User: The target is GL18090, a protein from Sophophora, or possibly one domain of it, and the design is a 66-residue minibinder.

Target sequence: MGRQMMCMLQLVEFLCLFLCSAEADRNIRFIAGESRFNREYFDNFSFSIRNDQIFLEMNLRRPLPKGWRARLDFQLRVGNSKSFQSLFSTSVDVCHIVNAAKVNLFKKWYKNMLKYGNFLRQCPLKTGHYYLRGWQFGEGLVPPFITSGSYRLQTYNFYGKYKGKDEDFIMSCTADAIIHQPSSDLASNG

Starting design: HRPLTEDEFFDEIRRIVAEGKAAGEDDDVTLMKVFAQIGKFARDNGQSNIDAFKLFLAVLQFALES

Folding the sequences together gives this model.
Amino acid sequence: MGRQMMCMLQLVEFLCLFLCSAEADRNIRFIAGESRFNREYFDNFSFSIRNDQIFLEMNLRRPLPKGWRARLDFQLRVGNSKSFQSLFSTSVDVCHIVNAAKVNLFKKWYKNMLKYGNFLRQCPLKTGHYYLRGWQFGEGLVPPFITSGSYRLQTYNFYGKYKGKDEDFIMSCTADAIIHQPSSDLASNG
Amino acid sequence: HRPLTEDEFFDEIRRIVAEGKAAGEDDDVTLMKVFAQIGKFARDNGQSNIDAFKLFLAVLQFALES
Repeated sequence: MGRQMMCMLQLVEFLCLFLCSAEADRNIRFIAGESRFNREYFDNFSFSIRNDQIFLEMNLRRPLPKGWRARLDFQLRVGNSKSFQSLFSTSVDVCHIVNAAKVNLFKKWYKNMLKYGNFLRQCPLKTGHYYLRGWQFGEGLVPPFITSGSYRLQTYNFYGKYKGKDEDFIMSCTADAIIHQPSSDLASNG
Repeated sequence: HRPLTEDEFFDEIRRIVAEGKAAGEDDDVTLMKVFAQIGKFARDNGQSNIDAFKLFLAVLQFALES
């Protein structure tokens, strides 16, 4: 049943009537974040997660012009293993994604992010201070077929060709999350 | 009903998005239709929930390129 977004919209309406906590509607909880950064680009860079909220702070000492790419690696912890296995990896042009998000299906996600800071309000980025403070992602947007489990998203940001001679590392962020979706765990039936 | 091919599946995703936009449909409603189509394709092909998740990530990349 792929009605999490439809159910979440209807449920939010009813939950306002019953004074439900925000946690009651969320199928995803962010639990840990870490990062690395290139001091040629940043005086400071911090990515952390506290209480299911994302915190990002940076002082960008040089512009990030067009050509900024990110490799995204979506991972799942399998069984009792402490290690994550990659499910899917892809490379994207960051400014193309950000500018597309302003007008495509994901514009509500983009506008939600902007409530929490100024990071990626524009792309490319000029020098300056950028932040997201207390961003709670996932307002009803976990597809219903995604199973419960421990997930990891790793991003690797660079110029040039990935693993090429001209690769220029910018920063890398890792976010860990737990998805709890009992309907998906039971209902491999429709 | 025969299952869609992968090409037909992505054409159907494209149609859902285009029809939603033309009708002034709320993006959340259009996304739910996209999610439903992903689930249907996986079920019709006997695919696991992990395979459906991989397909969802591929659809995200497809949609980001649009």

What is the site like?

Reply: It combines helices, strands and loops, with many nonpolar side chains and some lysines. The binder faces it mainly with helices 2 and 3. All structures and binding outcomes here are computed predictions rather than measurements.

User: Each round builds on the working design, the best so far. Is L60H in the binder an upgrade?

Reply: No, it is predicted to be more of a sidegrade, so L60 stays. This helix 3 leucine rests against target F106. Histidine keeps that contact and adds target I97, but the binder shifts and its A63 and L64 lose touch with F106. The gains and losses may cancel.

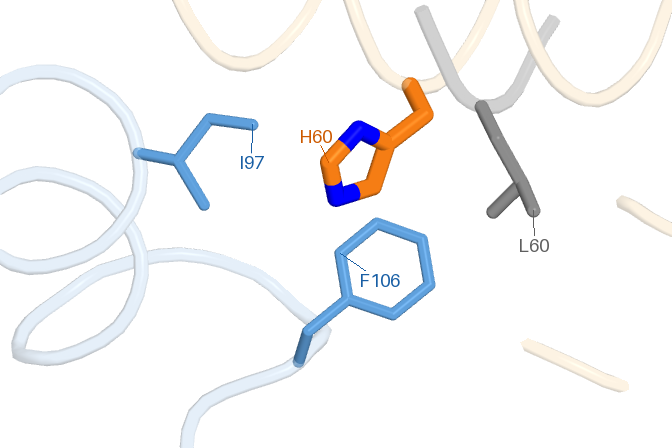
L60H beside target I97 and F106, with the old side chain in gray, the new one in orange and target residues in blue. The close-ups each come from a single predicted structure, whose polar contacts are dashed; the text goes by what most predictions agree on, which may be fewer bonds.

User: With V29F and L57M together, would you call the result a stronger or weaker binder?

Reply: Neither; predicted binding is comparable, and the pair is dropped. Position 29 in helix 2 has no lasting target contact with either side chain. In helix 3, methionine meets target F74 and F88 just as leucine does, despite a shifted pose, suggesting that either nonpolar chain suits these rings.

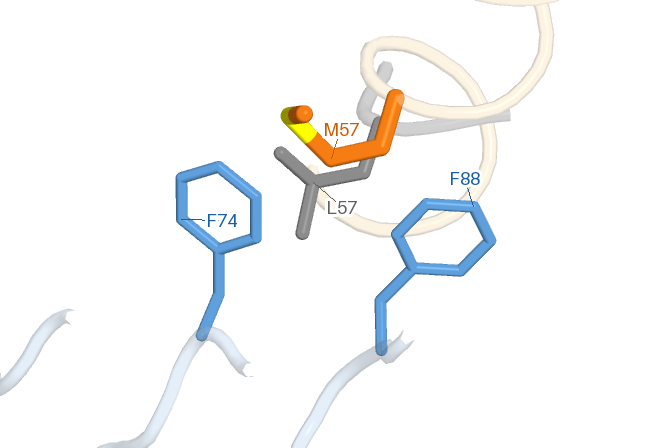
L57M with target F74 and F88.

User: Predict the consequence of N49L for target engagement.

Reply: Probably no change in engagement, so N49 remains. This helix 3 asparagine lies against target T147 and hydrogen-bonds to target S184. Leucine retains the packing but cannot form that bond, and the binder repositions. The bond therefore looks dispensable.

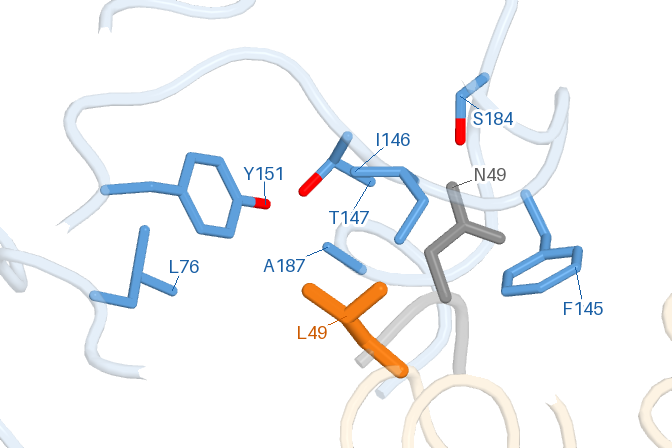
N49L among target L76, F145, I146, T147, Y151, S184 and A187.

User: Should R43L be considered a gain-of-binding variant?

Reply: No, its modelled effect is neutral, and it is not kept. In helix 2, R43 only grazes target S188 and G190, while leucine finds no consistent partner. There seems to be little to lose here.

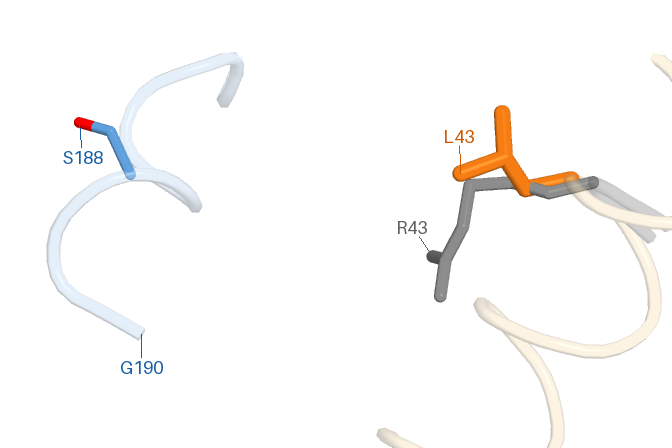
R43L near target S188 and G190.

User: Does R43N bring about stronger binding than that of the working design?

Reply: No; predicted binding matches the working design, which keeps its arginine. Asparagine also makes no stable target contact, although binder A58 now meets target F88. With polar and nonpolar replacements faring alike, position 43 appears peripheral.

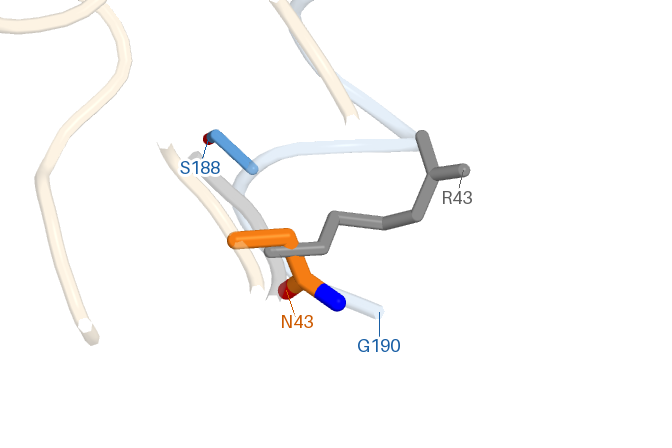
R43N near target S188 and G190.

User: Is D26M an upgrade?

Reply: No, a predicted downgrade, so D26 stays. From a binder loop, the aspartate forms a salt bridge with target K108, which uncharged methionine cannot do. That loss is a plausible cause, but the variant's placement is too uncertain to say what methionine touches.

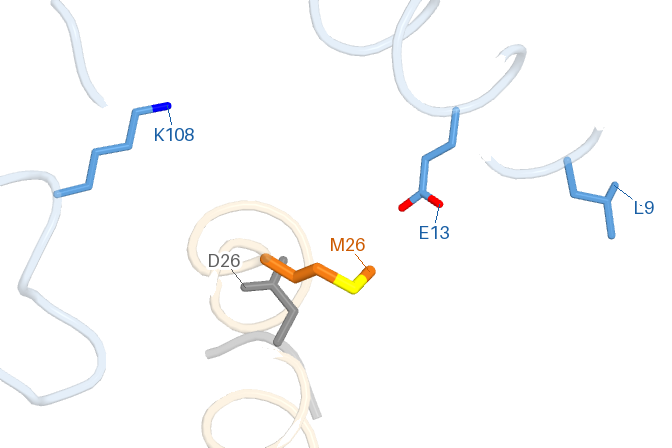
D26M with target L9, E13 and K108.

User: Would L31W make a stronger or weaker binder?

Reply: Stronger, by a large predicted margin, and it enters the working design. Leucine in helix 2 sits against target L105 and F106. Tryptophan keeps both contacts and adds a hydrogen bond to the L105 backbone. Its broad ring, which carries an NH donor, probably suits a nonpolar patch with an available backbone carbonyl. The pose also adjusts, bringing binder I50 onto target L76 and taking binder N49 off target T147.

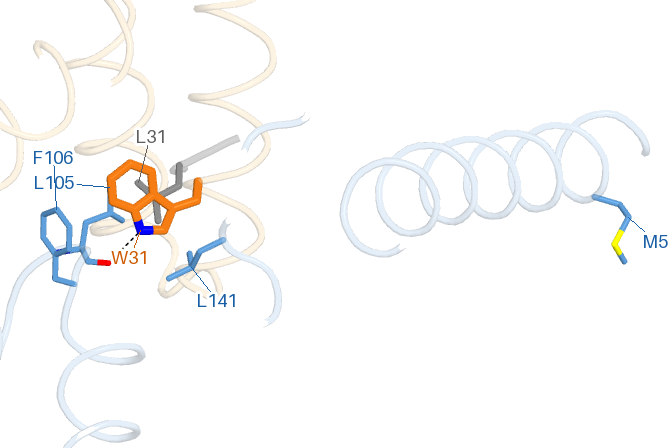
L31W with target M5, L105, F106 and L141.

User: What do you predict F53T does to target engagement?

Reply: Probably stronger engagement, and the change is carried forward. In helix 3, phenylalanine contacts target L87, I146 and Y151. Threonine retains I146 and hydrogen-bonds to the backbone of target T147. Nearby, binder I50, F56 and L57 gain contact with target T147, I146 and L87, respectively. The smaller side chain may let its neighbours settle in while its hydroxyl secures the backbone.

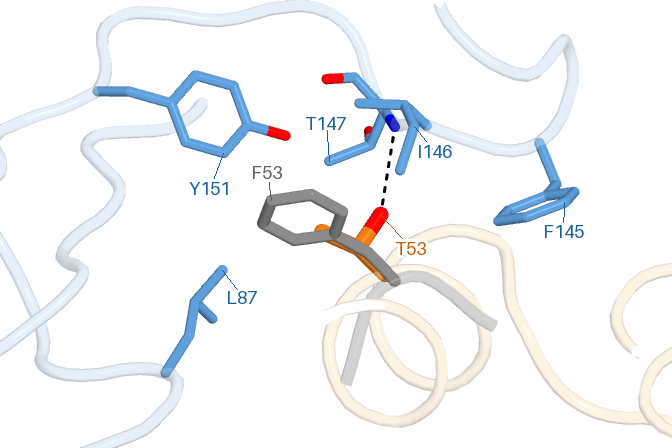
F53T with target L87, F145, I146, T147 and Y151.

User: Do D27G and D28Y together count as a gain-of-binding variant?

Reply: No, it is predicted to lose a great deal of binding, so both helix 2 aspartates stay. D27 lies against target L105 and K107 and forms a salt bridge with the lysine, whereas glycine merely brushes L105. D28 pairs with target K108; tyrosine trades that bridge for packing against target K108, E139 and L141, and the binder moves. Lost charge pairing is a likely cause, and glycine may also loosen the helix, but neither change can be blamed alone.

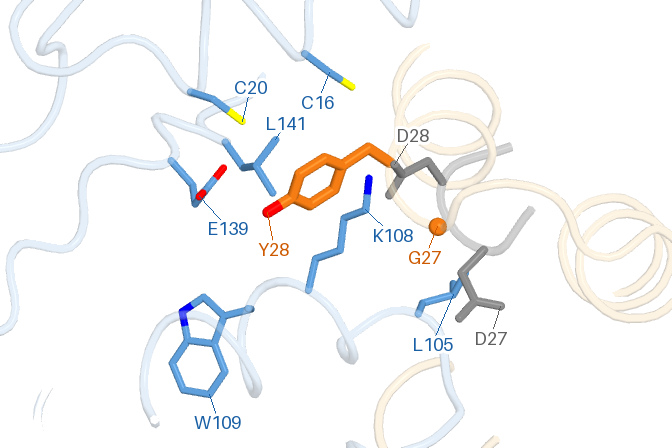
D28Y and D27G with target C16, C20, L105, K108, W109, E139 and L141.

User: Do W31M and K54Q give stronger binding than the working design has?

Reply: No, computed binding weakens, and neither is adopted. Methionine still touches target L105 and F106 but lacks tryptophan's backbone hydrogen bond. In helix 3, glutamine preserves lysine's contact with target L87 and adds a hydrogen bond to its backbone. Given the L31W result, losing tryptophan is the likelier cause, though this round does not separate the two.

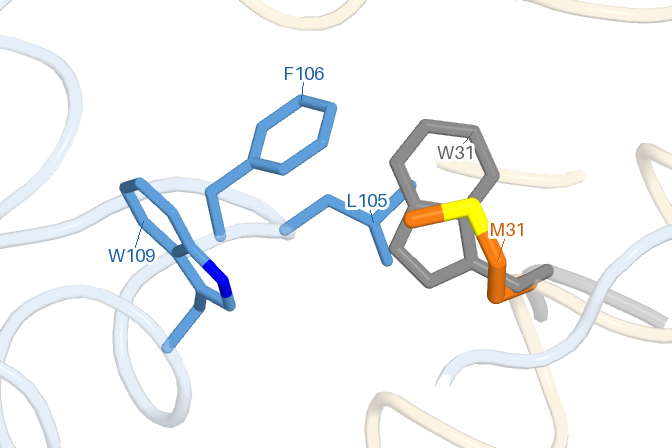
W31M with target L105, F106 and W109.

User: Is K54F an upgrade?

Reply: No, the prediction is a steep downgrade, and K54 is retained. Lysine leans on target L87, while phenylalanine reaches both L87 and its neighbour F88. These contacts do not explain the loss, but they show that extra nonpolar contact is no guarantee of a better result.

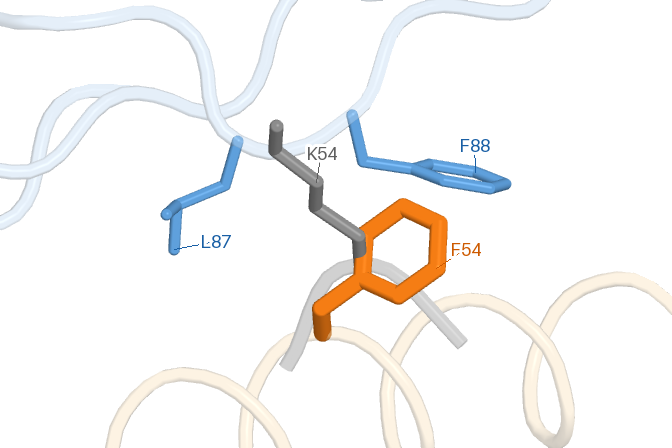
K54F with target L87 and F88.

User: If Q61F and A63I were made, would the binder be stronger or weaker?

Reply: Stronger in the predictions, so both helix 3 changes join the working design. Q61 touches target F88 and T90 and hydrogen-bonds to T90. Phenylalanine gives up the bond but keeps both contacts and extends to target L72, F74 and V92, a nonpolar strand surface that should suit a ring. At 63, alanine meets only target F106, while isoleucine also reaches L105. Binder L64 gains a backbone hydrogen bond with target N104 as well. Fuller packing probably helps, though each change's share is unknown.

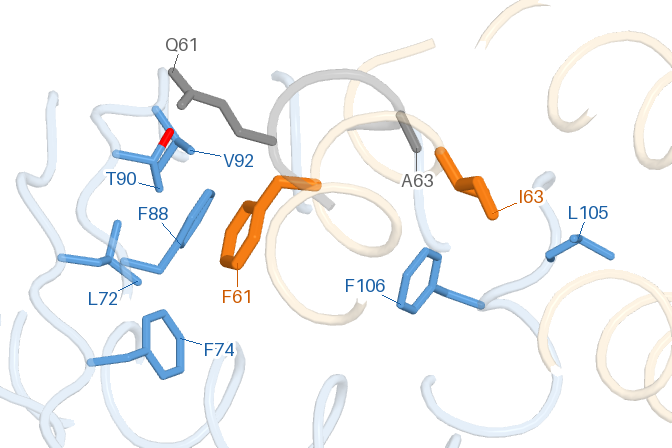
Q61F and A63I with target L72, F74, F88, T90, V92, L105 and F106.

User: Predict how V34I with A58R affects target engagement.

Reply: Probably no change in engagement, and the pair is set aside. V34 in helix 2 has no persistent target contact, and isoleucine only skims target L105. In helix 3, arginine rests on target F88 as alanine does. Binder N49 swaps target T147 for F145, and binder L64 loses its bond to target N104. The added bulk seems to offer no net benefit.

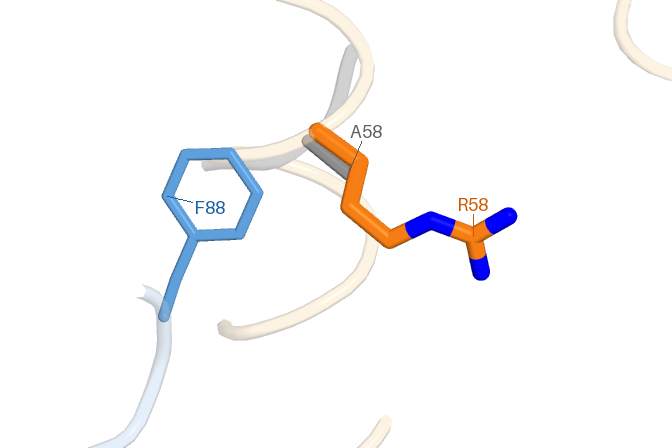
A58R with target F88.

User: Should L57I be considered a gain-of-binding variant?

Reply: No, it is expected to be neutral, so leucine stays. L57 contacts target F14, F74, L87 and F88, while isoleucine keeps only F74 and F88. Together with the earlier methionine variant, this suggests that several similarly sized nonpolar chains can serve here.

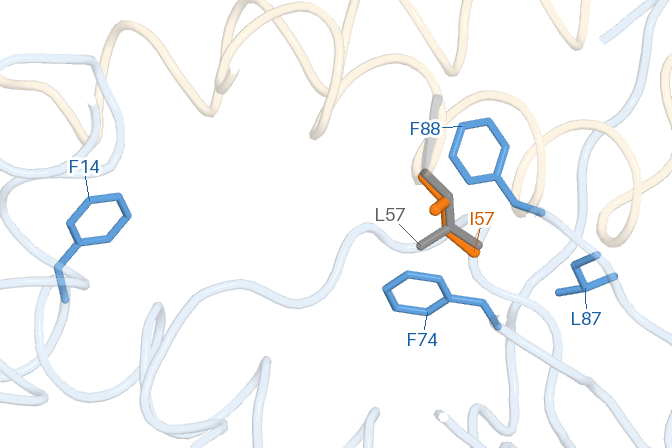
L57I with target F14, F74, L87 and F88.

User: Do W31L and S48I bring about stronger binding than that of the working design?

Reply: No, predicted binding weakens, and both are left out. Tryptophan contacts target L17, L105 and F106 and bonds to the L105 backbone; leucine touches target L105 and W109, with no such bond. Binder loop position 48 holds no regular contact either way. Binder N49 and I50 gain backbone hydrogen bonds with target T147, apparently without compensating. The earlier single change at 31 points to the missing tryptophan, though S48I could contribute.

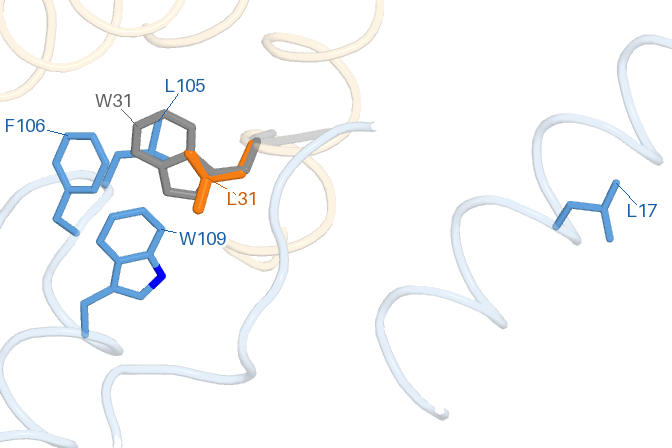
W31L with target L17, L105, F106 and W109.

User: Which design ranks best overall?

Reply: The one carrying L31W, F53T, Q61F and A63I, which is predicted to bind far better than the start.

Its sequence: HRPLTEDEFFDEIRRIVAEGKAAGEDDDVTWMKVFAQIGKFARDNGQSNIDATKLFLAVLFFILES

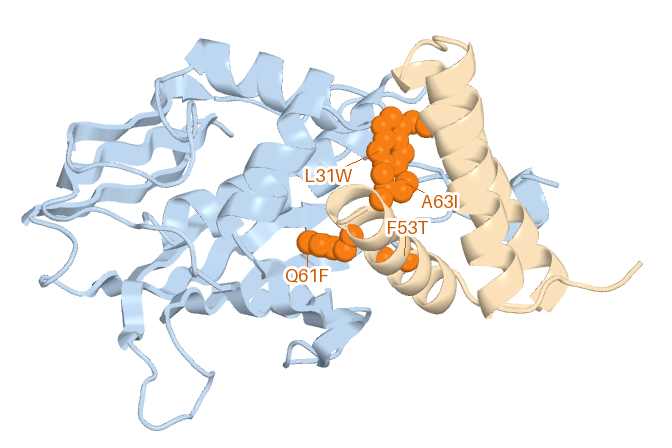
The whole final complex, with the target in pale blue, the binder in pale orange and side chains that differ from the start as orange spheres.

User: What does this target want from a binder?

Reply: The predictions favor a nonpolar face supported by hydrogen bonds to the target's backbone. That means tryptophan at binder position 31, against target L105 and F106, and a small hydroxyl-bearing threonine at 53, beside target I146 and T147. As a pair, they favor phenylalanine at 61 over the target's strands and isoleucine at 63 against target L105 and F106. Position 57 appears to accept various medium nonpolar chains, while acidic residues at 26, 27 and 28 complement target K107 and K108.

They disfavor stripping away those acids, putting phenylalanine at 54, or using leucine and probably methionine at 31. The changes tried at 29, 34, 43, 49, 58 and 60 offer no clear predicted gain.